# Side-chain chemistry at an antibody interface with a NUDIX hydrolase

The site on this NUDIX hydrolase, from unclassified Candidatus Saccharibacteria, poses a problem of mixed chemistry. Aliphatic and aromatic side chains lie among acidic and basic ones across strands, loops and helices, so an antibody Fv must cover nonpolar surface without stranding the charges beside it.

Target sequence: MPFTKLSPEDIRRHKGTSFTGVTTVFWCYDDSCRLFLAKRSKNARDEHGRWDPGAGGLKHGQTLEDNVRRELEEEYGVEPLRLEFIGYRDVFRELDDGTPTHWLAMDFAAKIDPLKLRINESDIFDDFGWFSLDKLPSPLHSQIDPFLRLHGDKLKTIMLNV

Starting Fv: VH: EVHLVESGGALVKPGGSLKLSCAASGFTFSKSDMSWVRQTPDKRLEWVATINPKKGDTYYPDSVKGQFTISRDNAKNTLYLQMSSLKSEDTAMYYCSIEALYFMAYWGQGTSVTVSS VL: DVLMTQTPLSLPVSLGDQASISCKSSQSLKEFGKLVSYEWYLQKPGQSPKLLVYKNPPQASGVPDRFSGSGSGTDFTLKISRVEAEDLGTYYCFQGSKYYHAFGGGTKLEIK

Predicted complex (target, then binder):
């Protein structure tokens, strides 16, 4: 029999390594042009101690917008007031064992009400806050500076167009 | 628009019981952490209970633990506070609130409880 | 228990003055939960408390930028750069985590 169905566990192991992964990234902002960022704890998968936006892998059968809305609900318990595609990034990295990874990051700007936001997986974060683009916290996730160079002007334009 | 309307406040004698209600609208009640906060006559604010939306976990300060019980009915969009063994120290305005990221984001107008002989 | 001590208890001002209110807690709630929030509320007479500042420093929506919060851990400060008549009332600091929520004792901002 030439066909073997991969388990969900096998698929998760191969995303970004054996085949290119797709992830959505959601840049949450408020009415005052501040971004919501959270500081990753030691219980997070990687980038420990660094400030990060929300993200989550694209599930089979979901559109990019559906995936962002699902991840916002799961991570922050919130529905966006406004959701806008910014652009994409190729992210080439390595696992600790040297295995190369490739992810397409699909960046979205998500306007949210800060008074409705929650953090449903509190164990993976050590802190959170709202930051203007000119006063971002330190240290940032390694992919934030590349994002800002590529898409920062568009993000800023979206946030100002309340 | 968020609306929180508390009711059930009354004058009760020491040792009595009372159940407060909070009718909620304008948000997804079934997904929100909800809290009760009281304000005593000297204007001090005191958190008294929180209930989460999914598992129904509840949290109380030691001052009211075992005396107060927070509950919710997601089908009716209603939050409750059952108070028992009431003491004069429990005299206060009781506010219903929506808790966001561990703080009280929205407040009702309150319902008054007086415990007096 | 976590004690939240506000100073001053009363703060008389003239309109246009800068005002500063300090809040100190006996311990950080981070020792009992990783995530902690720091807030300031204003209560005007006959009203329920209203959020001014969340997660110290951002002001809440619709709150003027003359309000600013600073600090973390055990020491917080609220500043009002130019007091206006609508700013009068009682200010409460707040610290919250998953398991603990504590308010300061209040500071009454009033005209000299």
């Amino acid at each position: 029999m030439p066909f073997t169905k991969l388990s969900p566990e096998d698929i998760r192991r191969h995303k970004g390594t054996s085949f290119t992964g797709v992830t959505t990234v959601f840049w949450c902002y408020d009415d005052s042009c501040r971004l919501f960022l959270a500081k990753r704890s030691k219980n997070a998968r990687d980038e420990h101690g660094r400030w990060d936006p929300g993200a989550g892998g694209l599930k089979h059968g979901q559109t990019l917008e559906d995936n962002v809305r699902r991840e916002l609900e799961e991570e922050y318990g919130v529905e966006p007031l406004r959701l806008e595609f910014i652009g994409y990034r190729d992210v080439f990295r390595e696992l600790d064992d040297g295995t190369p990874t490739h992810w397409l990051a699909m960046d979205f700007a998500a306007k949210i009400d800060p008074l409705k936001l929650r953090i449903n997986e509190s164990d993976i974060f050590d802190d959170f806050g709202w930051f203007s683009l000119d006063k971002l916290p330190s240290p940032l996730h390694s992919q934030i500076d590349p994002f800002l160079r590529l898409h920062g002007d568009k993000l800023k334009t979206i946030m100002l167009n309340v | 628009e968020v609306h929180l309307v508390e009711s059930g406040g009354a004058l009760v004698k020491p040792g009595g019981s009372l159940k407060l209600s909070c009718a909620a609208s304008g948000f997804t009640f079934s997904k929100s952490d909800m809290s009760w906060v009281r304000q005593t006559p000297d204007k001090r604010l005191e958190w008294v209970a929180t209930i989460n939306p999914k598992k129904g976990d509840t949290y109380y300060p030691d001052s009211v633990k075992g005396q107060f019980t927070i509950s919710r009915d997601n089908a009716k969009n209603t939050l409750y506070l059952q108070m028992s063994s009431l003491k004069s120290e429990d005299t206060a305005m009781y506010y219903c609130s929506i808790e966001a990221l561990y703080f009280m984001a929205y407040w009702g107008q309150g319902t008054s409880v007086t415990v007096s002989s | 228990d976590v004690l939240m001590t506000q100073t001053p208890l009363s703060l008389p001002v003239s309109l246009g003055d800068q005002a500063s209110i300090s809040c100190k807690s006996s311990q950080s709630l981070k020792e009992f939960g990783k995530l902690v929030s720091y807030e300031w509320y204003l209560q005007k007479p006959g009203q329920s408390p209203k959020l001014l500042v969340y997660k110290n420093p951002p002001q809440a929506s619709g709150v003027p930028d003359r309000f600013s919060g600073s600090g973390s851990g055990t020491d917080f400060t609220l500043k009002i750069s130019r007091v206006e008549a609508e700013d009068l009332g009682t200010y409460y600091c707040f610290q919250g985590s998953k398991y603990y929520h504590a308010f300061g004792g209040g500071t009454k901002l009033e005209i000299k």

Residues are numbered sequentially along each chain, without an antibody numbering scheme. All structures and binding effects described here come from computer modelling rather than experiment. Each variant is made from, and compared with, the best design so far, called the baseline.

## 1. Heavy-chain 100 and light-chain 36

Mutating heavy-chain alanine 100 to valine and light-chain valine 36 to alanine is predicted to be deleterious. Position 100, in CDR-H3, still rests on target Leu115, and position 36 still grazes target Phe128. Elsewhere, light-chain Lys34 loses its bonds to target Asp123 and Asp126, and heavy-chain Leu101 leaves target Phe36, suggesting an indirect disturbance.

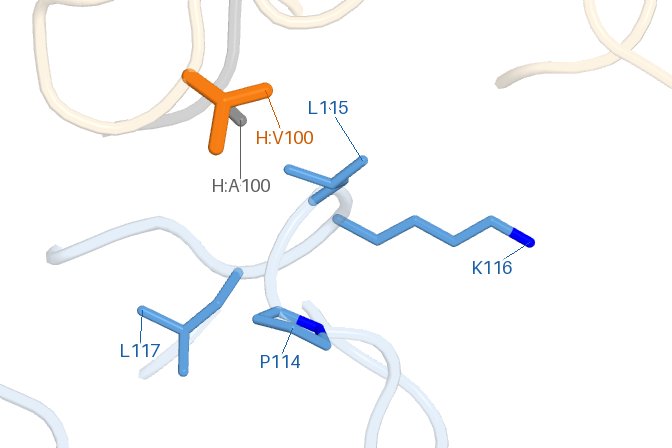
Heavy-chain alanine 100 to valine near target Leu115 and Lys116, with the old side chain gray, the new one orange and target residues blue. In every panel, a dashed line is a polar contact in that particular model; the text counts only contacts that most of the models share.

## 2. Heavy-chain 33 and 103

Predicted affinity decreases sharply with heavy-chain aspartate 33 to arginine and phenylalanine 103 to isoleucine. Asp33, in CDR-H1, forms a salt bridge with target Arg118, while Phe103 covers target Leu115. The variant cannot be placed reliably, though repulsion between the arginines is a plausible contributor.

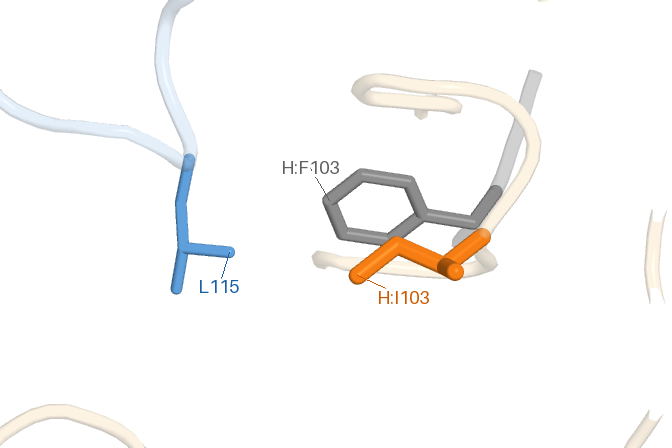
Heavy-chain phenylalanine 103 to isoleucine beside target Leu115.

## 3. Light-chain 58

Changing light-chain proline 58 to asparagine is predicted to improve binding, and this variant becomes the baseline. The CDR-L2 residue keeps its contact with target Arg34 and now reaches target Trp130. Removing the proline ring may let the loop settle more comfortably against these strand residues.

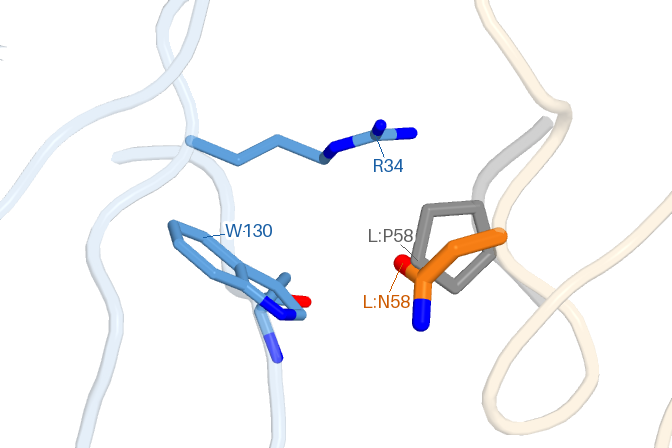
Light-chain proline 58 to asparagine with target Arg34 and Trp130.

## 4. Heavy-chain 33 and light-chain 55

Heavy-chain aspartate 33 to tyrosine, combined with light-chain lysine 55 to glutamate, is predicted to be strongly deleterious. In this baseline Asp33 only brushes target Arg118, whereas Lys55 pairs with target Asp127 and lies against Phe128. No dependable binding mode emerges. Glutamate would set like charges together, although the tyrosine may also contribute.

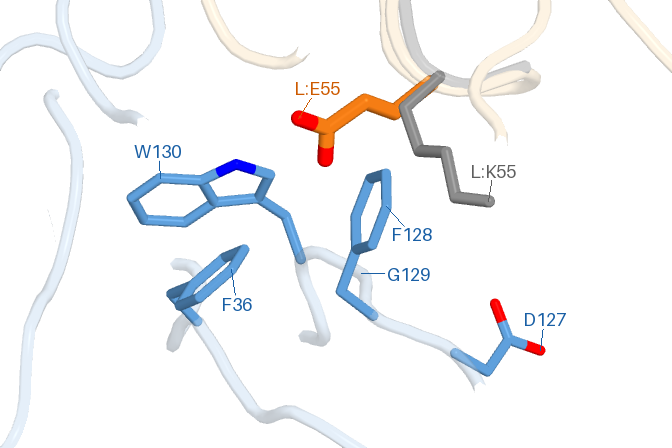
Light-chain lysine 55 to glutamate near target Asp127, Phe128 and Trp130.

## 5. Light-chain 35

Predicted affinity decreases when light-chain leucine 35 is mutated to phenylalanine. Both side chains, projecting from CDR-L1, contact target Ile119, Ser122 and the stretch from Phe125 to Phe128. Light-chain Lys34 gains backbone hydrogen bonds to the target, but heavy-chain Leu101 loses target Phe36 and light-chain Asn58 loses target Trp130. The larger ring perhaps fits only by shifting its neighbours.

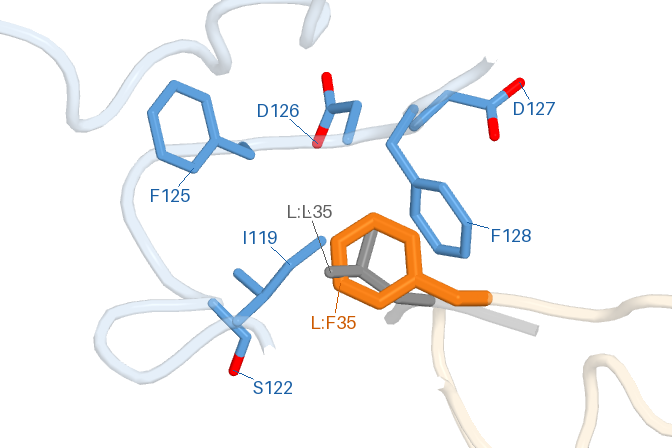
Light-chain leucine 35 to phenylalanine among target Ile119, Ser122 and Phe125 to Phe128.

## 6. Light-chain 55 and 58

Together, light-chain lysine 55 to phenylalanine and asparagine 58 to leucine are predicted to impair binding. Leu58 preserves the asparagine's contacts. Phe55 meets target Phe128 and Trp130 but gives up the salt bridge to Asp127, and packing by heavy-chain Leu101 and light-chain Leu35 thins. Added aromatic contact apparently does not repay these losses.

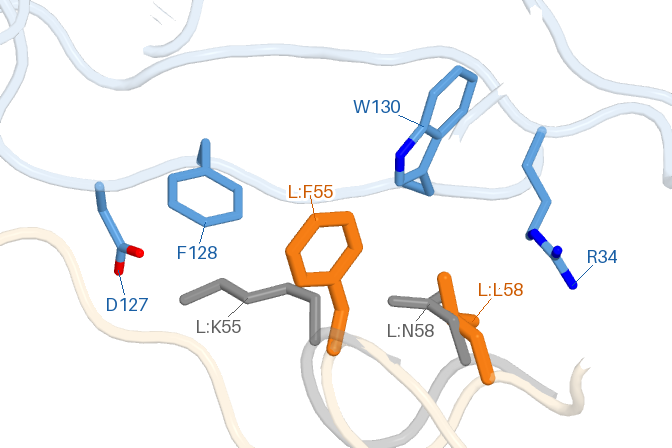
Light-chain lysine 55 to phenylalanine and asparagine 58 to leucine with target Arg34, Asp127, Phe128 and Trp130.

## 7. Heavy-chain 103 and light-chain 54

A large decrease in predicted affinity follows heavy-chain phenylalanine 103 to methionine with light-chain tyrosine 54 to arginine. The framework tyrosine covers target Pro114 and Trp130 and hydrogen-bonds to Asp30 and Arg34, whereas arginine scarcely reaches Trp130. Met103 largely withdraws from target Leu115, and heavy-chain Tyr106 loses its hydrogen bond to target Asp113. Both mutations reduce nonpolar coverage, so either could be responsible.

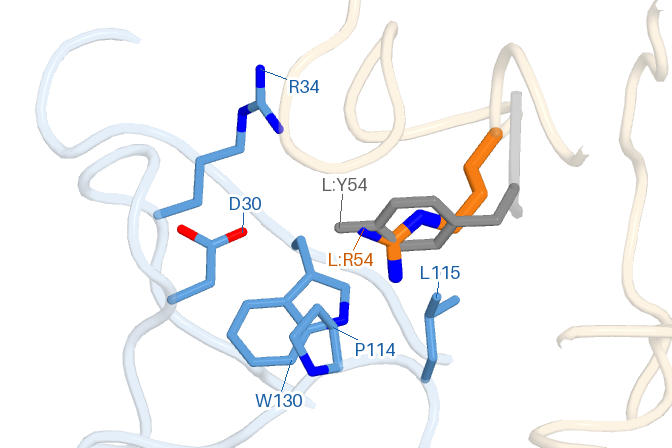
Light-chain tyrosine 54 to arginine near target Asp30, Arg34, Pro114 and Trp130.

## 8. Heavy-chain 102

Heavy-chain tyrosine 102 to phenylalanine is predicted to be neutral, and the baseline stands. Either CDR-H3 ring lies against target Phe128, so the hydroxyl appears dispensable. Light-chain Asn58 also loses target Trp130 at no evident cost, which cautions against giving that contact much weight.

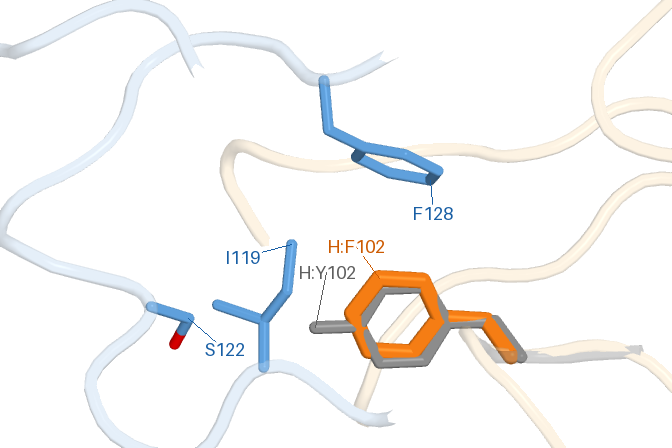
Heavy-chain tyrosine 102 to phenylalanine with target Ile119, Ser122 and Phe128.

## 9. Heavy-chain 33 and light-chain 35

Mutating heavy-chain aspartate 33 to glutamine and light-chain leucine 35 to tyrosine is predicted to impair binding severely. Position 33 remains marginal to target Arg118. Tyr35 keeps only target Asp127 and Phe128 from the leucine's broad footprint, and light-chain Lys55 slips off Phe128. A bulky, polar-tipped ring probably fits poorly here, though the glutamine's effect cannot be separated.

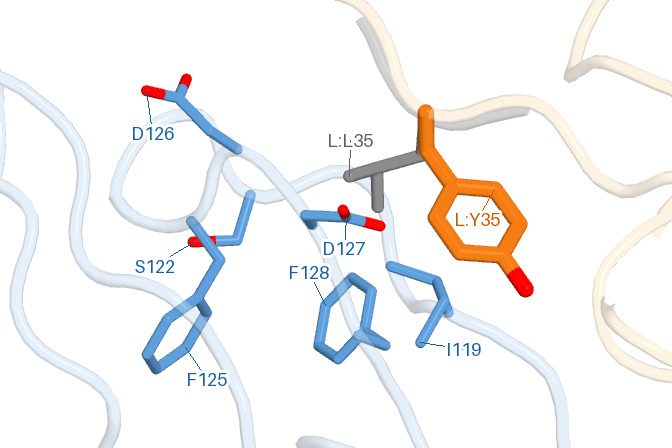
Light-chain leucine 35 to tyrosine near target Ile119, Ser122, Asp127 and Phe128.

## 10. Heavy-chain 101 and 102

The pairing of heavy-chain leucine 101 to lysine and tyrosine 102 to histidine is predicted to be highly deleterious. Leu101 sits among target Phe36, Leu117, Arg118, Ile119 and Phe128, with a backbone hydrogen bond to Leu117, while Tyr102 adjoins Phe128. The variant's position is uncertain, but both mutations bring polarity to a largely hydrophobic patch.

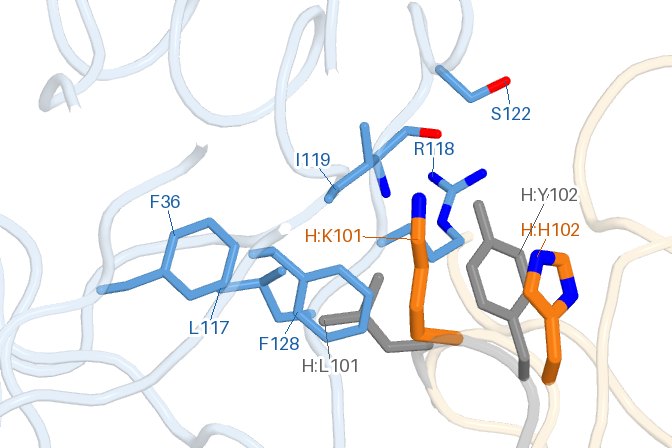
Heavy-chain leucine 101 to lysine and tyrosine 102 to histidine, overlaid on the baseline's pose near target Leu117, Ile119 and Phe128.

## 11. Light-chain 35 and 54

With light-chain leucine 35 to isoleucine and tyrosine 54 to threonine, predicted affinity decreases greatly. No credible complex is obtained, leaving the cause open. Isoleucine's branching may disturb the leucine's fit between target Ile119 and Phe128, and threonine may be too short to cover target Pro114 and Trp130.

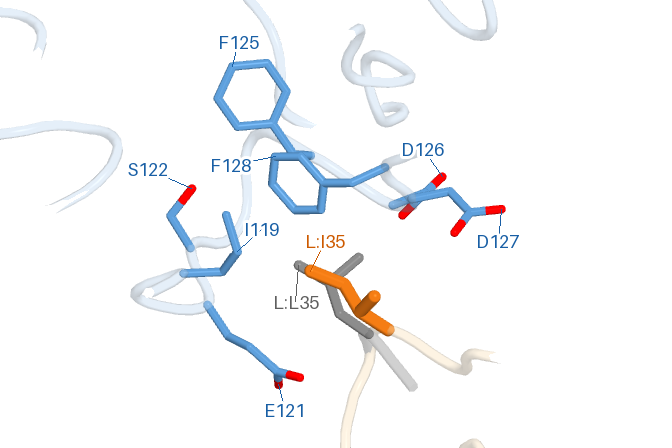
Light-chain leucine 35 to isoleucine near target Ile119, Ser122, Phe125 and Phe128.

## 12. Heavy-chain 27 and 101

Heavy-chain phenylalanine 27 to tryptophan, together with leucine 101 to aspartate, is predicted to be strongly deleterious. Phe27, in CDR-H1, only skims target Lys116, while Leu101 is central to the interface. The variant has no trustworthy placement. Burying a carboxylate beside target Ile119 and Phe128 is the likelier difficulty, since charges are costly to strip of water.

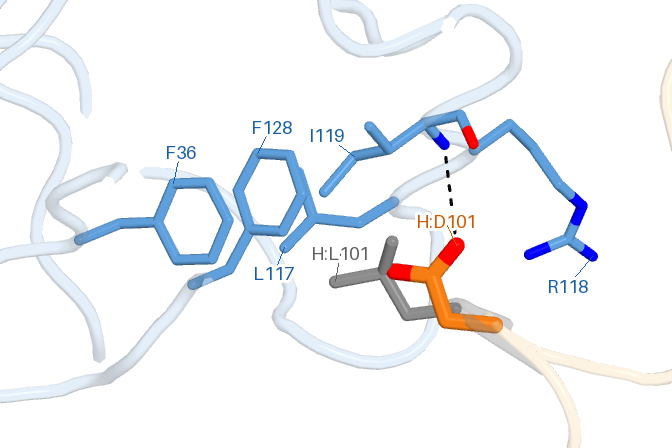
Heavy-chain leucine 101 to aspartate among target Phe36, Leu117, Ile119 and Phe128.

## 13. Heavy-chain 31 and light-chain 34

Mutating heavy-chain lysine 31 to histidine and light-chain lysine 34 to proline is predicted to be beneficial, and both are carried forward. In CDR-H1, histidine exchanges a salt bridge with target Glu79 for packing across Glu73, Gly77 and Glu79. Heavy-chain Thr28 now hydrogen-bonds to target Glu79, and Phe27 settles against target Lys116. Pro34 trades a hydrogen bond to the target Asp123 backbone for contact with Asp126 and may stiffen CDR-L1. The gain cannot be assigned to either mutation alone.

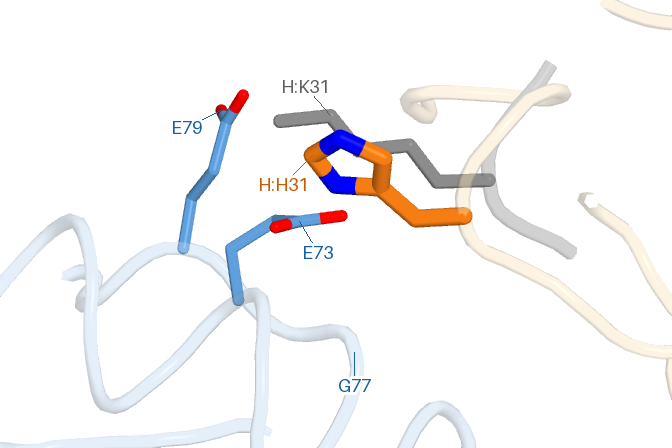
Heavy-chain lysine 31 to histidine with target Glu73, Gly77 and Glu79.

## 14. Heavy-chain 101 and light-chain 54

Predicted affinity increases with heavy-chain leucine 101 to alanine and light-chain tyrosine 54 to methionine, giving a new baseline. Ala101 keeps the backbone hydrogen bond to target Leu117 and contacts with Ile119 and Phe128, relinquishing the leucine's other packing. Met54 still covers target Pro114 and Trp130 without the tyrosine's hydrogen bonds. Light-chain Leu35 regains target Ile119, lost in the preceding variant. The smaller, nonpolar pair may allow closer seating, although their contributions are unresolved.

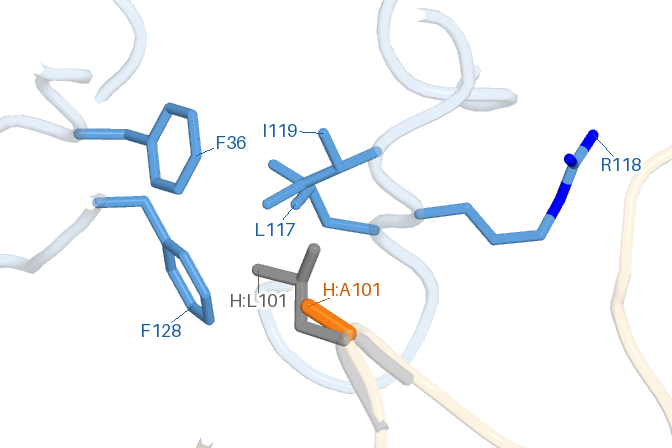
Heavy-chain leucine 101 to alanine with target Phe36, Leu117, Ile119 and Phe128.

## 15. Heavy-chain 101

Taking heavy-chain alanine 101 to glycine is predicted to impair binding. The backbone hydrogen bond to target Leu117 survives, but packing against Ile119 and Phe128 disappears, and light-chain Leu35 loses target Ile119. The methyl group evidently fills useful space, and glycine may also loosen the loop.

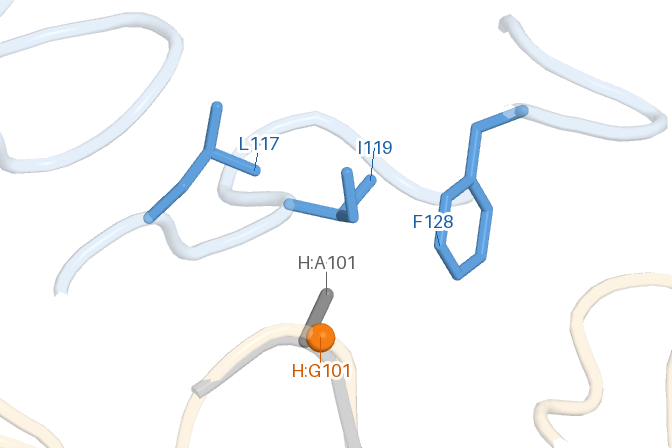
Heavy-chain alanine 101 to glycine beside target Leu117, Ile119 and Phe128.

## 16. Heavy-chain 32 and 102

Heavy-chain serine 32 to threonine plus tyrosine 102 to histidine is predicted to be markedly deleterious. Position 32, in CDR-H1, remains at the fringe of target Arg118. His102 leaves target Phe128 and just reaches Ile119, while heavy-chain Tyr106 loses target Lys116. Since phenylalanine is tolerated at 102, the smaller, more polar ring is the probable cause, though it is never tested alone.

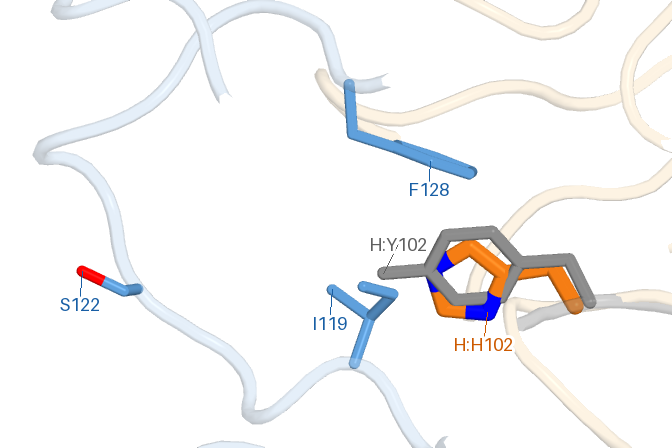
Heavy-chain tyrosine 102 to histidine near target Ile119, Ser122 and Phe128.

## 17. Heavy-chain 31 and 53

The combination of heavy-chain histidine 31 to arginine and proline 53 to tyrosine is predicted to be neutral and is not retained. Arg31 replaces the histidine's packing with a salt bridge to target Glu79. In CDR-H2, Tyr53 keeps the proline's contact with target Arg118, reaches Gly77 and hydrogen-bonds to Glu73 and Asn120, while heavy-chain Phe27 loses target Lys116. The new polar bonds may merely offset lost packing and displaced water.

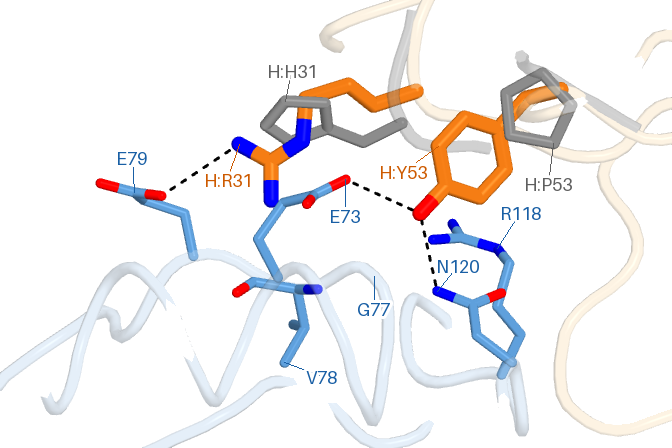
Heavy-chain histidine 31 to arginine and proline 53 to tyrosine with target Glu73, Glu79, Arg118 and Asn120.

## What the predictions favor at this site

The best design overall is variant 14, which carries heavy-chain His31 and Ala101 and light-chain Pro34, Met54 and Asn58. Its interface is modelled with confidence, and it is predicted to bind far better than the starting Fv.

Final Fv: VH: EVHLVESGGALVKPGGSLKLSCAASGFTFSHSDMSWVRQTPDKRLEWVATINPKKGDTYYPDSVKGQFTISRDNAKNTLYLQMSSLKSEDTAMYYCSIEAAYFMAYWGQGTSVTVSS VL: DVLMTQTPLSLPVSLGDQASISCKSSQSLKEFGPLVSYEWYLQKPGQSPKLLVMKNPNQASGVPDRFSGSGSGTDFTLKISRVEAEDLGTYYCFQGSKYYHAFGGGTKLEIK

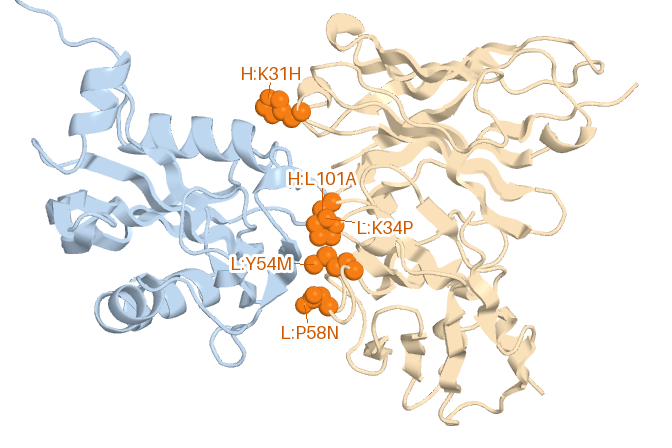
The final complex, with the target pale blue, the Fv pale orange and side chains that differ from the start shown as orange spheres.

The predictions favor a closely fitted nonpolar core around target Ile119 and Phe128. It is built from a small but real side chain at heavy-chain 101, whose backbone bonds to target Leu117, tyrosine or phenylalanine at heavy-chain 102, and leucine at light-chain 35. Heavy-chain Ala100, Phe103, Ala105 and Tyr106 surround target Leu115, while a long, uncharged side chain at light-chain 54 covers target Pro114 and Trp130.

Around this core, the favored designs keep light-chain Lys55 paired with target Asp127 and heavy-chain Asp33 near target Arg118. They place light-chain Asn58 against target Arg34, light-chain Pro34 against target Asp126, and heavy-chain His31 against target Glu73 and Glu79, where extra polar bonds bring no clear predicted gain.

The clearest mutations to avoid, each tested alone, are glycine at heavy-chain 101 and phenylalanine at light-chain 35. Paired mutations argue more tentatively against charge at heavy-chain 101, histidine at heavy-chain 102, arginine or threonine at light-chain 54, tyrosine or isoleucine at light-chain 35, and replacing heavy-chain Asp33, heavy-chain Phe103 or light-chain Lys55.